# Antibody Fv variants against an Oceanobacillus SunI-like protein

The target was the sublancin immunity protein SunI-like PH domain-containing protein from Oceanobacillus.

Target sequence: MFDVKVIKEEDKIVIKWQLQKIKIPISEIMDVTNDESYAGEDKTANRIGYPYGTTDRIHIKTIKSNYIIYTSIGSVKEKILAFIENQH

Starting Fv, numbered sequentially along each chain: VH: QVQLVQSGAEVKKPGASVKVSCKASGYTFIDYNIHWVRQAPGQGLEWMGRINPEDGETKYAPRLQDRVTMTRDTSTSTVYMELSSLRSEDTAVYYCARLADGLDDGPFIFAYWGQGTTVTVSS VL: DVVMTQSPLSLPVTLGQPASISCKSSQSVSPNLIHNTLNWFQQRPGQSPRRLIYKISNRVSGVPDRFSGSGSGTDFTLKISRVEAEDVGVYYCMQRLRGLYTFGQGTRLEIK

Backbone model:
Amino acid sequence: MFDVKVIKEEDKIVIKWQLQKIKIPISEIMDVTNDESYAGEDKTANRIGYPYGTTDRIHIKTIKSNYIIYTSIGSVKEKILAFIENQH
Amino acid sequence: QVQLVQSGAEVKKPGASVKVSCKASGYTFIDYNIHWVRQAPGQGLEWMGRINPEDGETKYAPRLQDRVTMTRDTSTSTVYMELSSLRSEDTAVYYCARLADGLDDGPFIFAYWGQGTTVTVSS
Amino acid sequence: DVVMTQSPLSLPVTLGQPASISCKSSQSVSPNLIHNTLNWFQQRPGQSPRRLIYKISNRVSGVPDRFSGSGSGTDFTLKISRVEAEDVGVYYCMQRLRGLYTFGQGTRLEIK
Repeated sequence: MFDVKVIKEEDKIVIKWQLQKIKIPISEIMDVTNDESYAGEDKTANRIGYPYGTTDRIHIKTIKSNYIIYTSIGSVKEKILAFIENQH
Repeated sequence: QVQLVQSGAEVKKPGASVKVSCKASGYTFIDYNIHWVRQAPGQGLEWMGRINPEDGETKYAPRLQDRVTMTRDTSTSTVYMELSSLRSEDTAVYYCARLADGLDDGPFIFAYWGQGTTVTVSS
Repeated sequence: DVVMTQSPLSLPVTLGQPASISCKSSQSVSPNLIHNTLNWFQQRPGQSPRRLIYKISNRVSGVPDRFSGSGSGTDFTLKISRVEAEDVGVYYCMQRLRGLYTFGQGTRLEIK
């Protein structure tokens, strides 16, 4: 089963999983954190990826809405950070 | 284990260029930016810029952008920093650095440092 | 262009006594999130810098709880509640603003 894929398109981070796609303008990102809270999970966040059997939950806070990315690929968070850092 | 190993000390004359290497190991090279930070004798740290080793994209400190060039060789997991038109005030220890893994201690924190490369510019 | 100003530049302290280091930025740290953050580093003699504090007040894992960061806007403080011999070194504040990193001049902490 395929995990999420993360790419950069112009000034956006694009996260794809199966038929789902989300596009997040980098300028709208406020924070990127691990979603480690057992009891405090952000229930309002838009979710992408398979929530069961994955090792990582990445929370992206934005001006408009929040996202949780479920993945077992350790480099996904590093790619997101690198894309944010590479913004002009 | 993440390691950044730099090339050895250099002595240069004013007007010359210097190219310092930084060989990375212990992680997936193209997934993390490499930054360069220098420290003049008895002075503080100065961020010089960074390179994305996946595509070679760079961002430089505005004060140095006219003289600094960063490149990489993905086949050897090595980044290079070249500083041209050297002046005596460029005498410093030059470090390559990588940001921390993950997000547990916040993003964009320098966690892994090379051993430093002393560059001496003598008139 | 960000300018970070630390004071004092030299800080002799008696063992067991508190220490306080000031950092002022020419650019406000707001909202102190991914694109604009204030951090503190320690550089022990002969070593590479080590991370201490991120996002003004959060201690990095493994940093002793005698270290604390505070402040807002343009004015920030690193405090050591009781200085130990291992705390000797140079302390830097650093602002990351839209992918640019600016360090303060450093504050040399020494035992007197």

All structures and binding outcomes reported here were computed, and none was measured.

## 1. Heavy Y32D/F108Y

Once heavy Y32D/F108Y was introduced, the binder was predicted to grip the target far more loosely than the starting Fv, which remained the working design. Heavy Y32 had rested against target E78, and heavy F108 against the helical target residues L81, I84 and E85. The variant could not be placed reliably. Aspartate may have repelled E78, and the added hydroxyl may have fitted poorly against the helix, but the two effects were not separated.

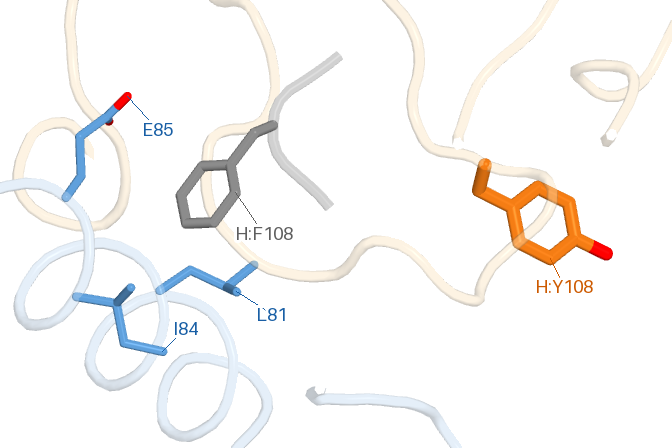
Heavy F108Y laid onto the earlier pose, with the old side chain gray, the new one orange and target L81, I84 and E85 blue. Throughout, dashed lines are the polar contacts of just the one model drawn; a bond that most other predictions lack is treated as absent in the text.

## 2. Heavy E57Y/F108W

Heavy E57Y/F108W left predicted binding about the same and was not carried forward. Heavy Y57 traded a hydrogen bond to target H88 for one to the backbone of target N86. The larger heavy W108 kept target L81 but met K77 and E78 instead of I84 and E85. Light N32 gained a bond to the target I29 backbone, while light I34 lost its backbone bond to target M30 and heavy P107 left target L81. Gains and losses apparently balanced.

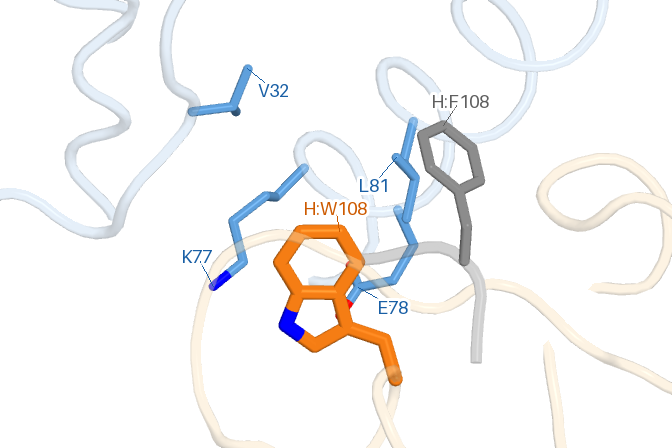
Heavy F108W near target K77, E78 and L81, with the old binder laid onto the new pose.

## 3. Heavy R50Y and light I34M

Heavy R50Y was tried with light I34M; modelled binding dropped sharply, and no dependable pose emerged. Heavy R50 had hydrogen-bonded to the backbone of target E85. Light I34 had nestled among target I29, M30, D31, V32 and I84, pairing its backbone with that of M30. Losing a positive charge near E85 could have been costly, as could replacing a branched side chain with flexible methionine.

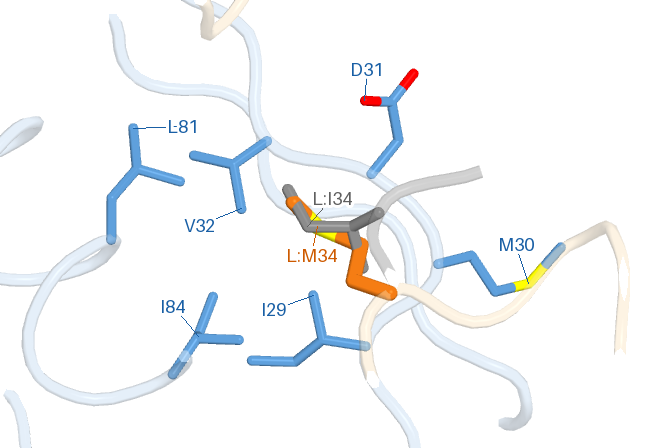
Light I34M among target I29, M30, D31, V32 and I84.

## 4. Heavy L103Q/F108I

With heavy L103Q/F108I in place, the expected grip was much looser than that of the working design. Both CDR-H3 residues had covered target L81, with heavy L103 also reaching target V32, T33, N34 and K77. The new arrangement was uncertain, but a polar glutamine and a smaller isoleucine plausibly gave this patch poorer hydrophobic cover.

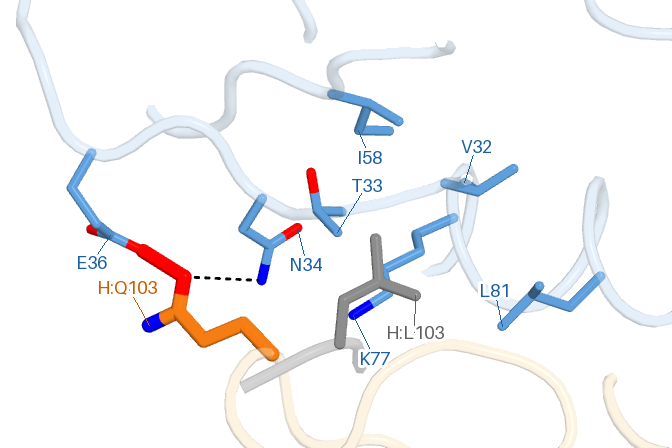
Heavy L103Q beside target V32, T33, N34, K77 and L81.

## 5. Heavy Y32N and light K55N

Heavy Y32N with light K55N weakened predicted binding. The pair removed the aromatic ring lying against target E78 and the positive charge that had formed a salt bridge with target D31. Short, neutral asparagine probably replaced neither interaction, although there was no trustworthy pose to confirm this.

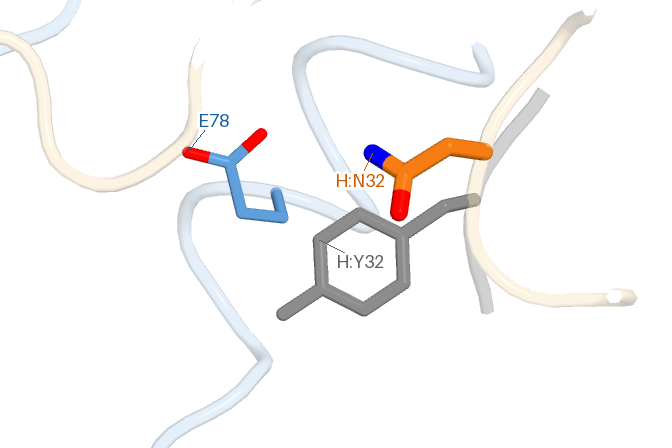
Heavy Y32N next to target E78.

## 6. Heavy E57T and light H35K

Heavy E57T and light H35K were tested together; binding fell, according to the model. Heavy E57 had hydrogen-bonded to target H88, and light H35 to the backbone of target I26 and I29. The variant's placement was unresolved. A flexible lysine may have been unable to reproduce the bonding geometry of the compact histidine ring.

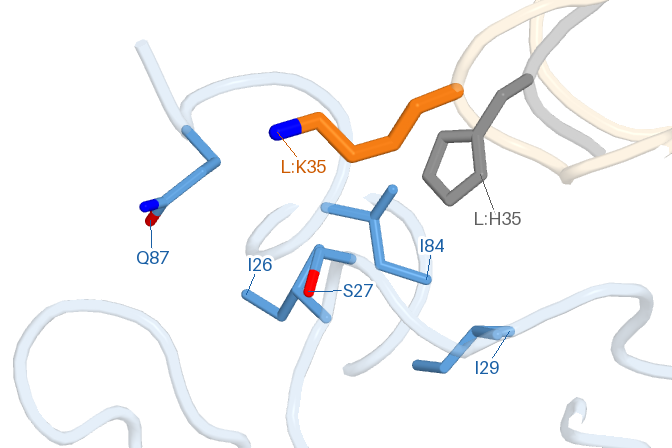
Light H35K near target I26, S27 and I29.

## 7. Light L33K/H35F

Once light L33K/H35F was made, the binder was predicted to hold the target more loosely than the working design did. Light L33 had leaned on target M30 and D31, close to the backbone bonds made by light H35. Phenylalanine retained a ring but had no side-chain atoms able to form those bonds. This offered one explanation, though the pose was uncertain and the lysine may also have contributed.

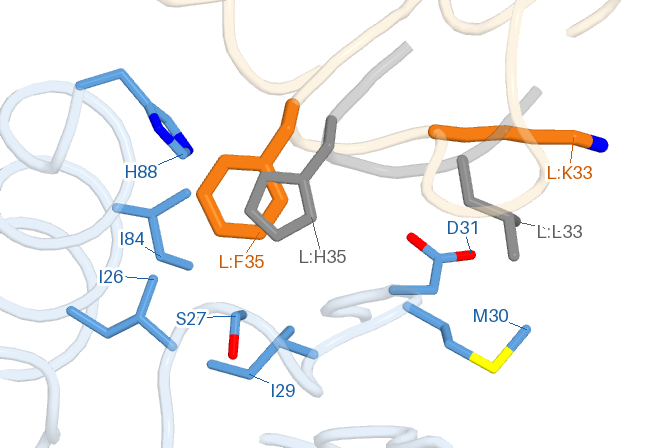
Light L33K/H35F with target I26, I29, M30 and D31.

## 8. Heavy N33D and light I34F

Heavy N33D with light I34F greatly weakened computed binding and left no credible pose. Heavy N33 had hydrogen-bonded to target N86; aspartate removed its donor group and put a negative charge near target E85. Phenylalanine may also have been too bulky for the space light I34 occupied between the target's M30–V32 strand and helical I84.

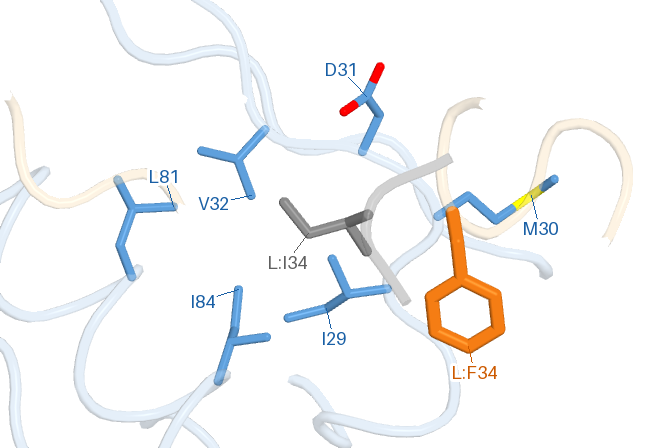
Light I34F laid onto the earlier pose, beside target I29, M30, V32 and I84.

## 9. Heavy P107L and light I34L

Heavy P107L was tried with light I34L; modelled binding held steady, and the working design was unchanged. Heavy L107 touched target L81 as proline had. Light L34 kept most of the isoleucine's neighbours but lost target V32, and its backbone bond moved from target M30 to I29. Packing was gained elsewhere, while hydrogen bonds from heavy D104 to target N34 and from light H35 to target I26 disappeared. Both sites seemed to tolerate these aliphatic replacements.

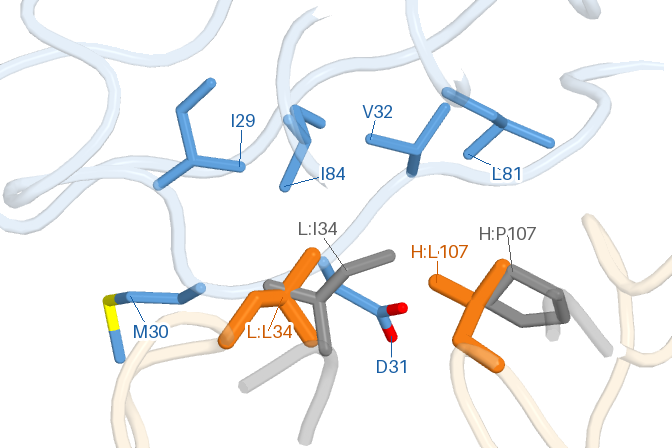
Light I34L and heavy P107L with target I29, M30, D31, L81 and I84.

## 10. Heavy R50N and light I34R

After heavy R50N and light I34R were introduced, the predicted grip was far looser than that of the working design. Asparagine probably lacked the reach with which heavy R50 had met target E85 and N86. Arginine at light 34 brought a long, charged group to the largely nonpolar site around target I29 and I84. Without a reliable pose, both explanations remained inferences.

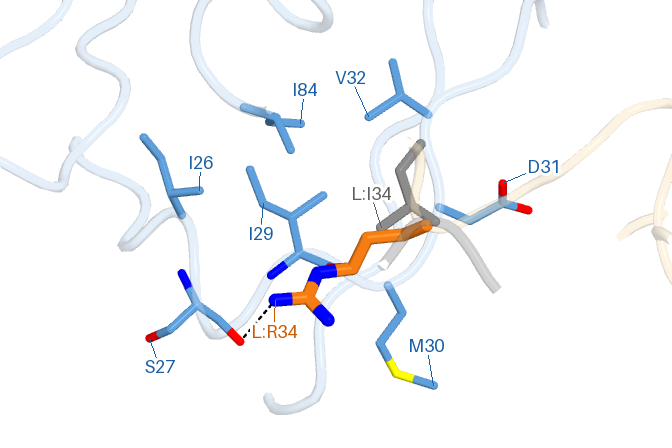
Light I34R among target I29, M30, D31, V32 and I84.

## 11. Heavy E57D and light L33N

Heavy E57D with light L33N greatly strengthened predicted binding, and this variant became the working design. The shorter heavy D57 kept the hydrogen bond to target H88 and now also lay against that residue. Light N33 stayed on target M30 but no longer contacted target D31. A small polar residue may have suited the edge of this strand better than leucine, but such modest contact changes did not explain the size of the gain.

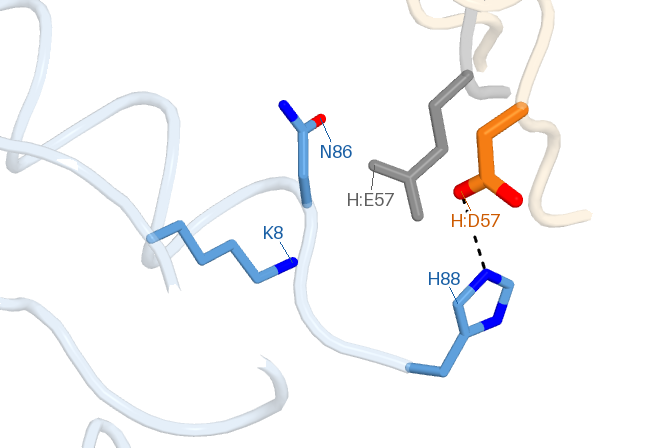
Heavy E57D near target K8, N86 and H88.

## 12. Heavy D104S and light H35F

Heavy D104S and light H35F were tested on the new working design; binding fell steeply in the model, and the pair was discarded. Heavy D104 had only grazed target N34, whereas light H35 had rested on target I26 and bonded to the backbone of target I26 and I29. As in design 7, loss of the histidine's bonds was a plausible cause, but the mutation was again paired and the pose unresolved.

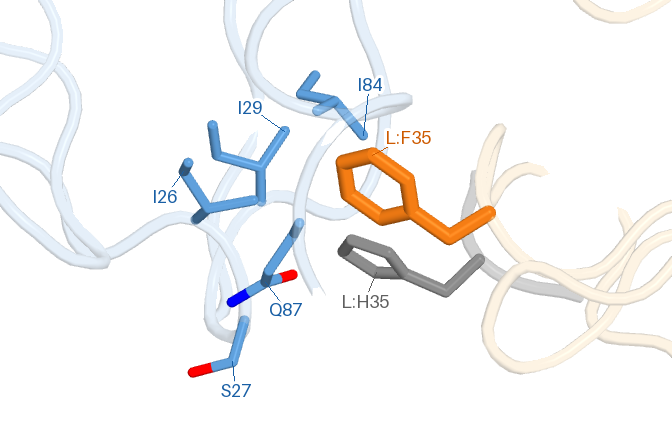
Light H35F laid onto the earlier pose, near target I26, S27 and I29.

## 13. Heavy P107Y and light N32G

Once heavy P107Y and light N32G were made, the binder was predicted to grip more tightly than the working design, and both were carried forward. Heavy Y107 preserved the contact with target L81 and added hydrogen bonds to target D31 and the backbone of target V32. Tyrosine thus appeared able to span the helix and the strand. Light 32 only brushed target M30 before and after, although glycine could have helped by relaxing the loop.

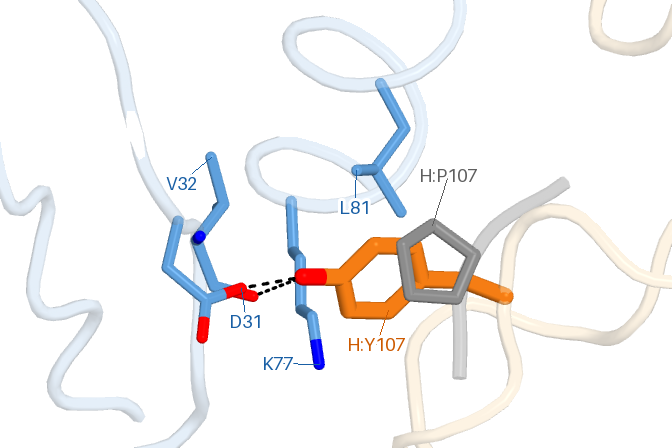
Heavy P107Y with target D31, V32, K77 and L81.

## 14. Heavy N33L/R50H

Heavy N33L/R50H severely weakened modelled binding and was not retained. Heavy N33 had lain against target E85 and hydrogen-bonded to target N86. The variant adopted a different pose, with heavy L33 against target E78 and K79. Heavy 50 made only glancing contacts, as arginine with target E85, N86 and H88, and as histidine with target A82 and N86. The original polar pair may have helped align the binder on the end of the helix.

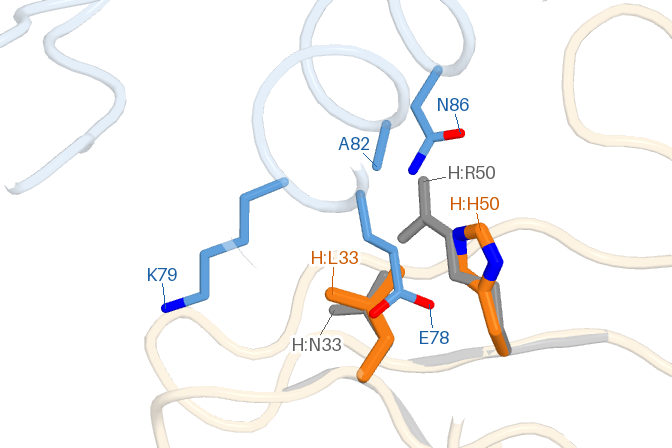
Heavy N33L/R50H with target E78, K79, A82 and N86, the old binder laid onto the new pose.

## 15. Light N33L/I34P

Light N33L/I34P was tried; computed binding dropped far below that of the working design, with no convincing pose. The first mutation restored the starting leucine beside target M30. The second removed both the isoleucine side chain and its backbone amide hydrogen. Proline could therefore have disrupted backbone pairing with target M30, as well as packing against target I29 and I84.

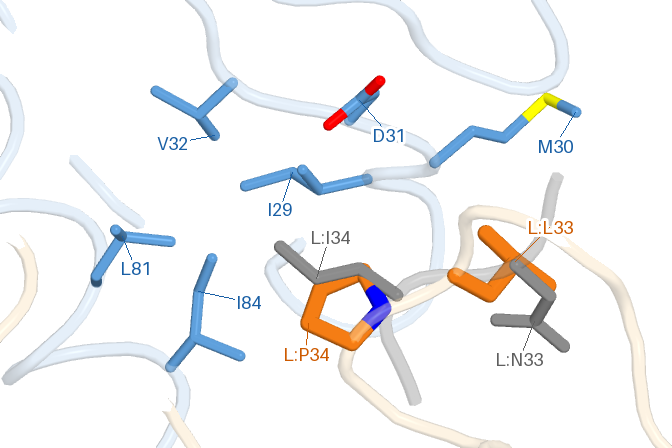
Light N33L/I34P beside target I29, M30, D31 and I84.

## 16. Heavy Y107W and light G32R

With heavy Y107W and light G32R in place, the expected grip was looser, and the working design was kept. Heavy W107 contacted target L81 and I84 but lacked the tyrosine's hydrogen bonds to target D31 and V32. Light R32 placed a positive charge near target K61, whereas glycine had merely skimmed target M30. The lost bonds, charge repulsion or both could have accounted for the decline.

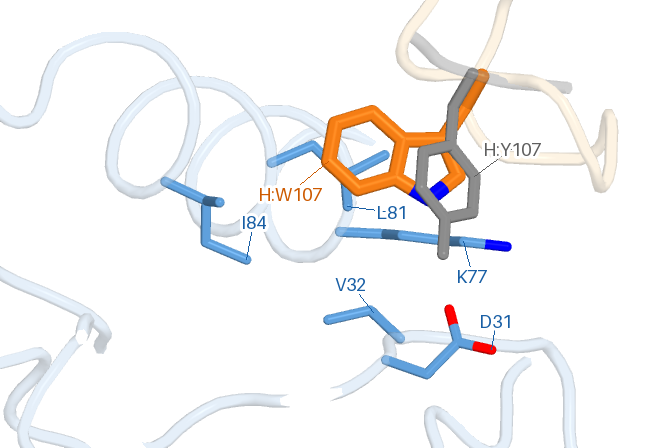
Heavy Y107W with target D31, V32, L81 and I84.

## 17. Heavy D57G/G102Y

Heavy D57G/G102Y strengthened predicted binding and became the working design. Heavy G57 gave up the interaction with target H88 and made no stable contact. Heavy G102 had offered only a backbone hydrogen bond to target K77, whereas tyrosine lay along target E78, L81 and A82. Broader coverage of the helix probably outweighed the loss at H88, although neither mutation was tested alone.

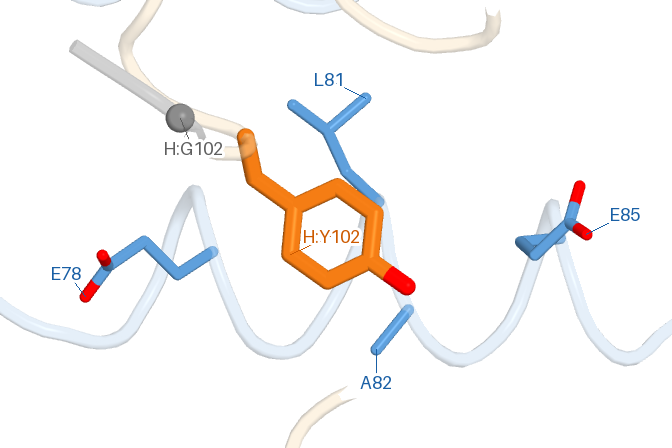
Heavy G102Y near target E78, L81, A82 and E85, with the old binder laid onto the new pose.

## The best design and what the predictions favored

Design 17 was the best overall, with a confidently modelled interface and far better predicted binding than the start. It carried heavy E57G/G102Y/P107Y and light N32G/L33N.

Final sequence: VH: QVQLVQSGAEVKKPGASVKVSCKASGYTFIDYNIHWVRQAPGQGLEWMGRINPEDGGTKYAPRLQDRVTMTRDTSTSTVYMELSSLRSEDTAVYYCARLADYLDDGYFIFAYWGQGTTVTVSS VL: DVVMTQSPLSLPVTLGQPASISCKSSQSVSPGNIHNTLNWFQQRPGQSPRRLIYKISNRVSGVPDRFSGSGSGTDFTLKISRVEAEDVGVYYCMQRLRGLYTFGQGTRLEIK

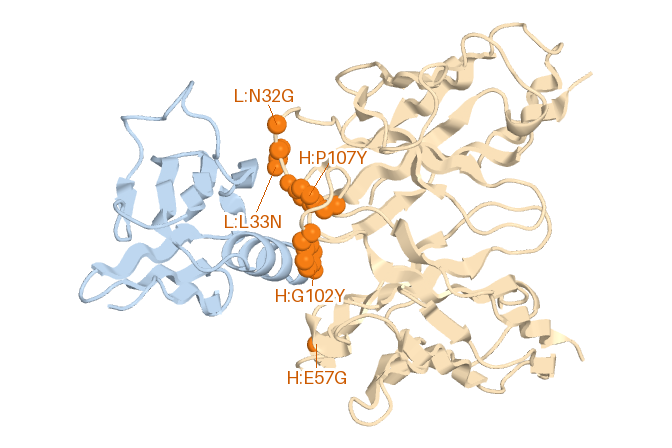
The final complex, with the target pale blue, the binder pale orange and side chains that differ from the start as orange spheres.

The predictions favored aromatic cover of the target helix around L81, supplied by heavy Y102, Y107 and F108, with heavy L103 alongside on target E78. The hydrogen bonds heavy Y107 made in design 13 were absent from the final model, so its contact with L81 was the more consistent feature.

The end of that helix called for polar partners. Target E85 formed hydrogen bonds with heavy N33, heavy H35 and light Y101, and a salt bridge with light R96. Heavy N33 and R50 also bonded to target N86. Along target I26–M30, the favored arrangement was a small polar residue at light 33, a medium-sized aliphatic residue capable of backbone pairing at light 34, and histidine at light 35. Contact between heavy 57 and target H88 appeared dispensable.

The predictions disfavored every design that replaced heavy Y32, heavy N33, heavy R50 or light H35, and every tested replacement of light I34 except leucine. They also suggested avoiding like charges near target E78, E85 and K61. Because all mutations came in pairs, these preferences for individual positions remained inferences.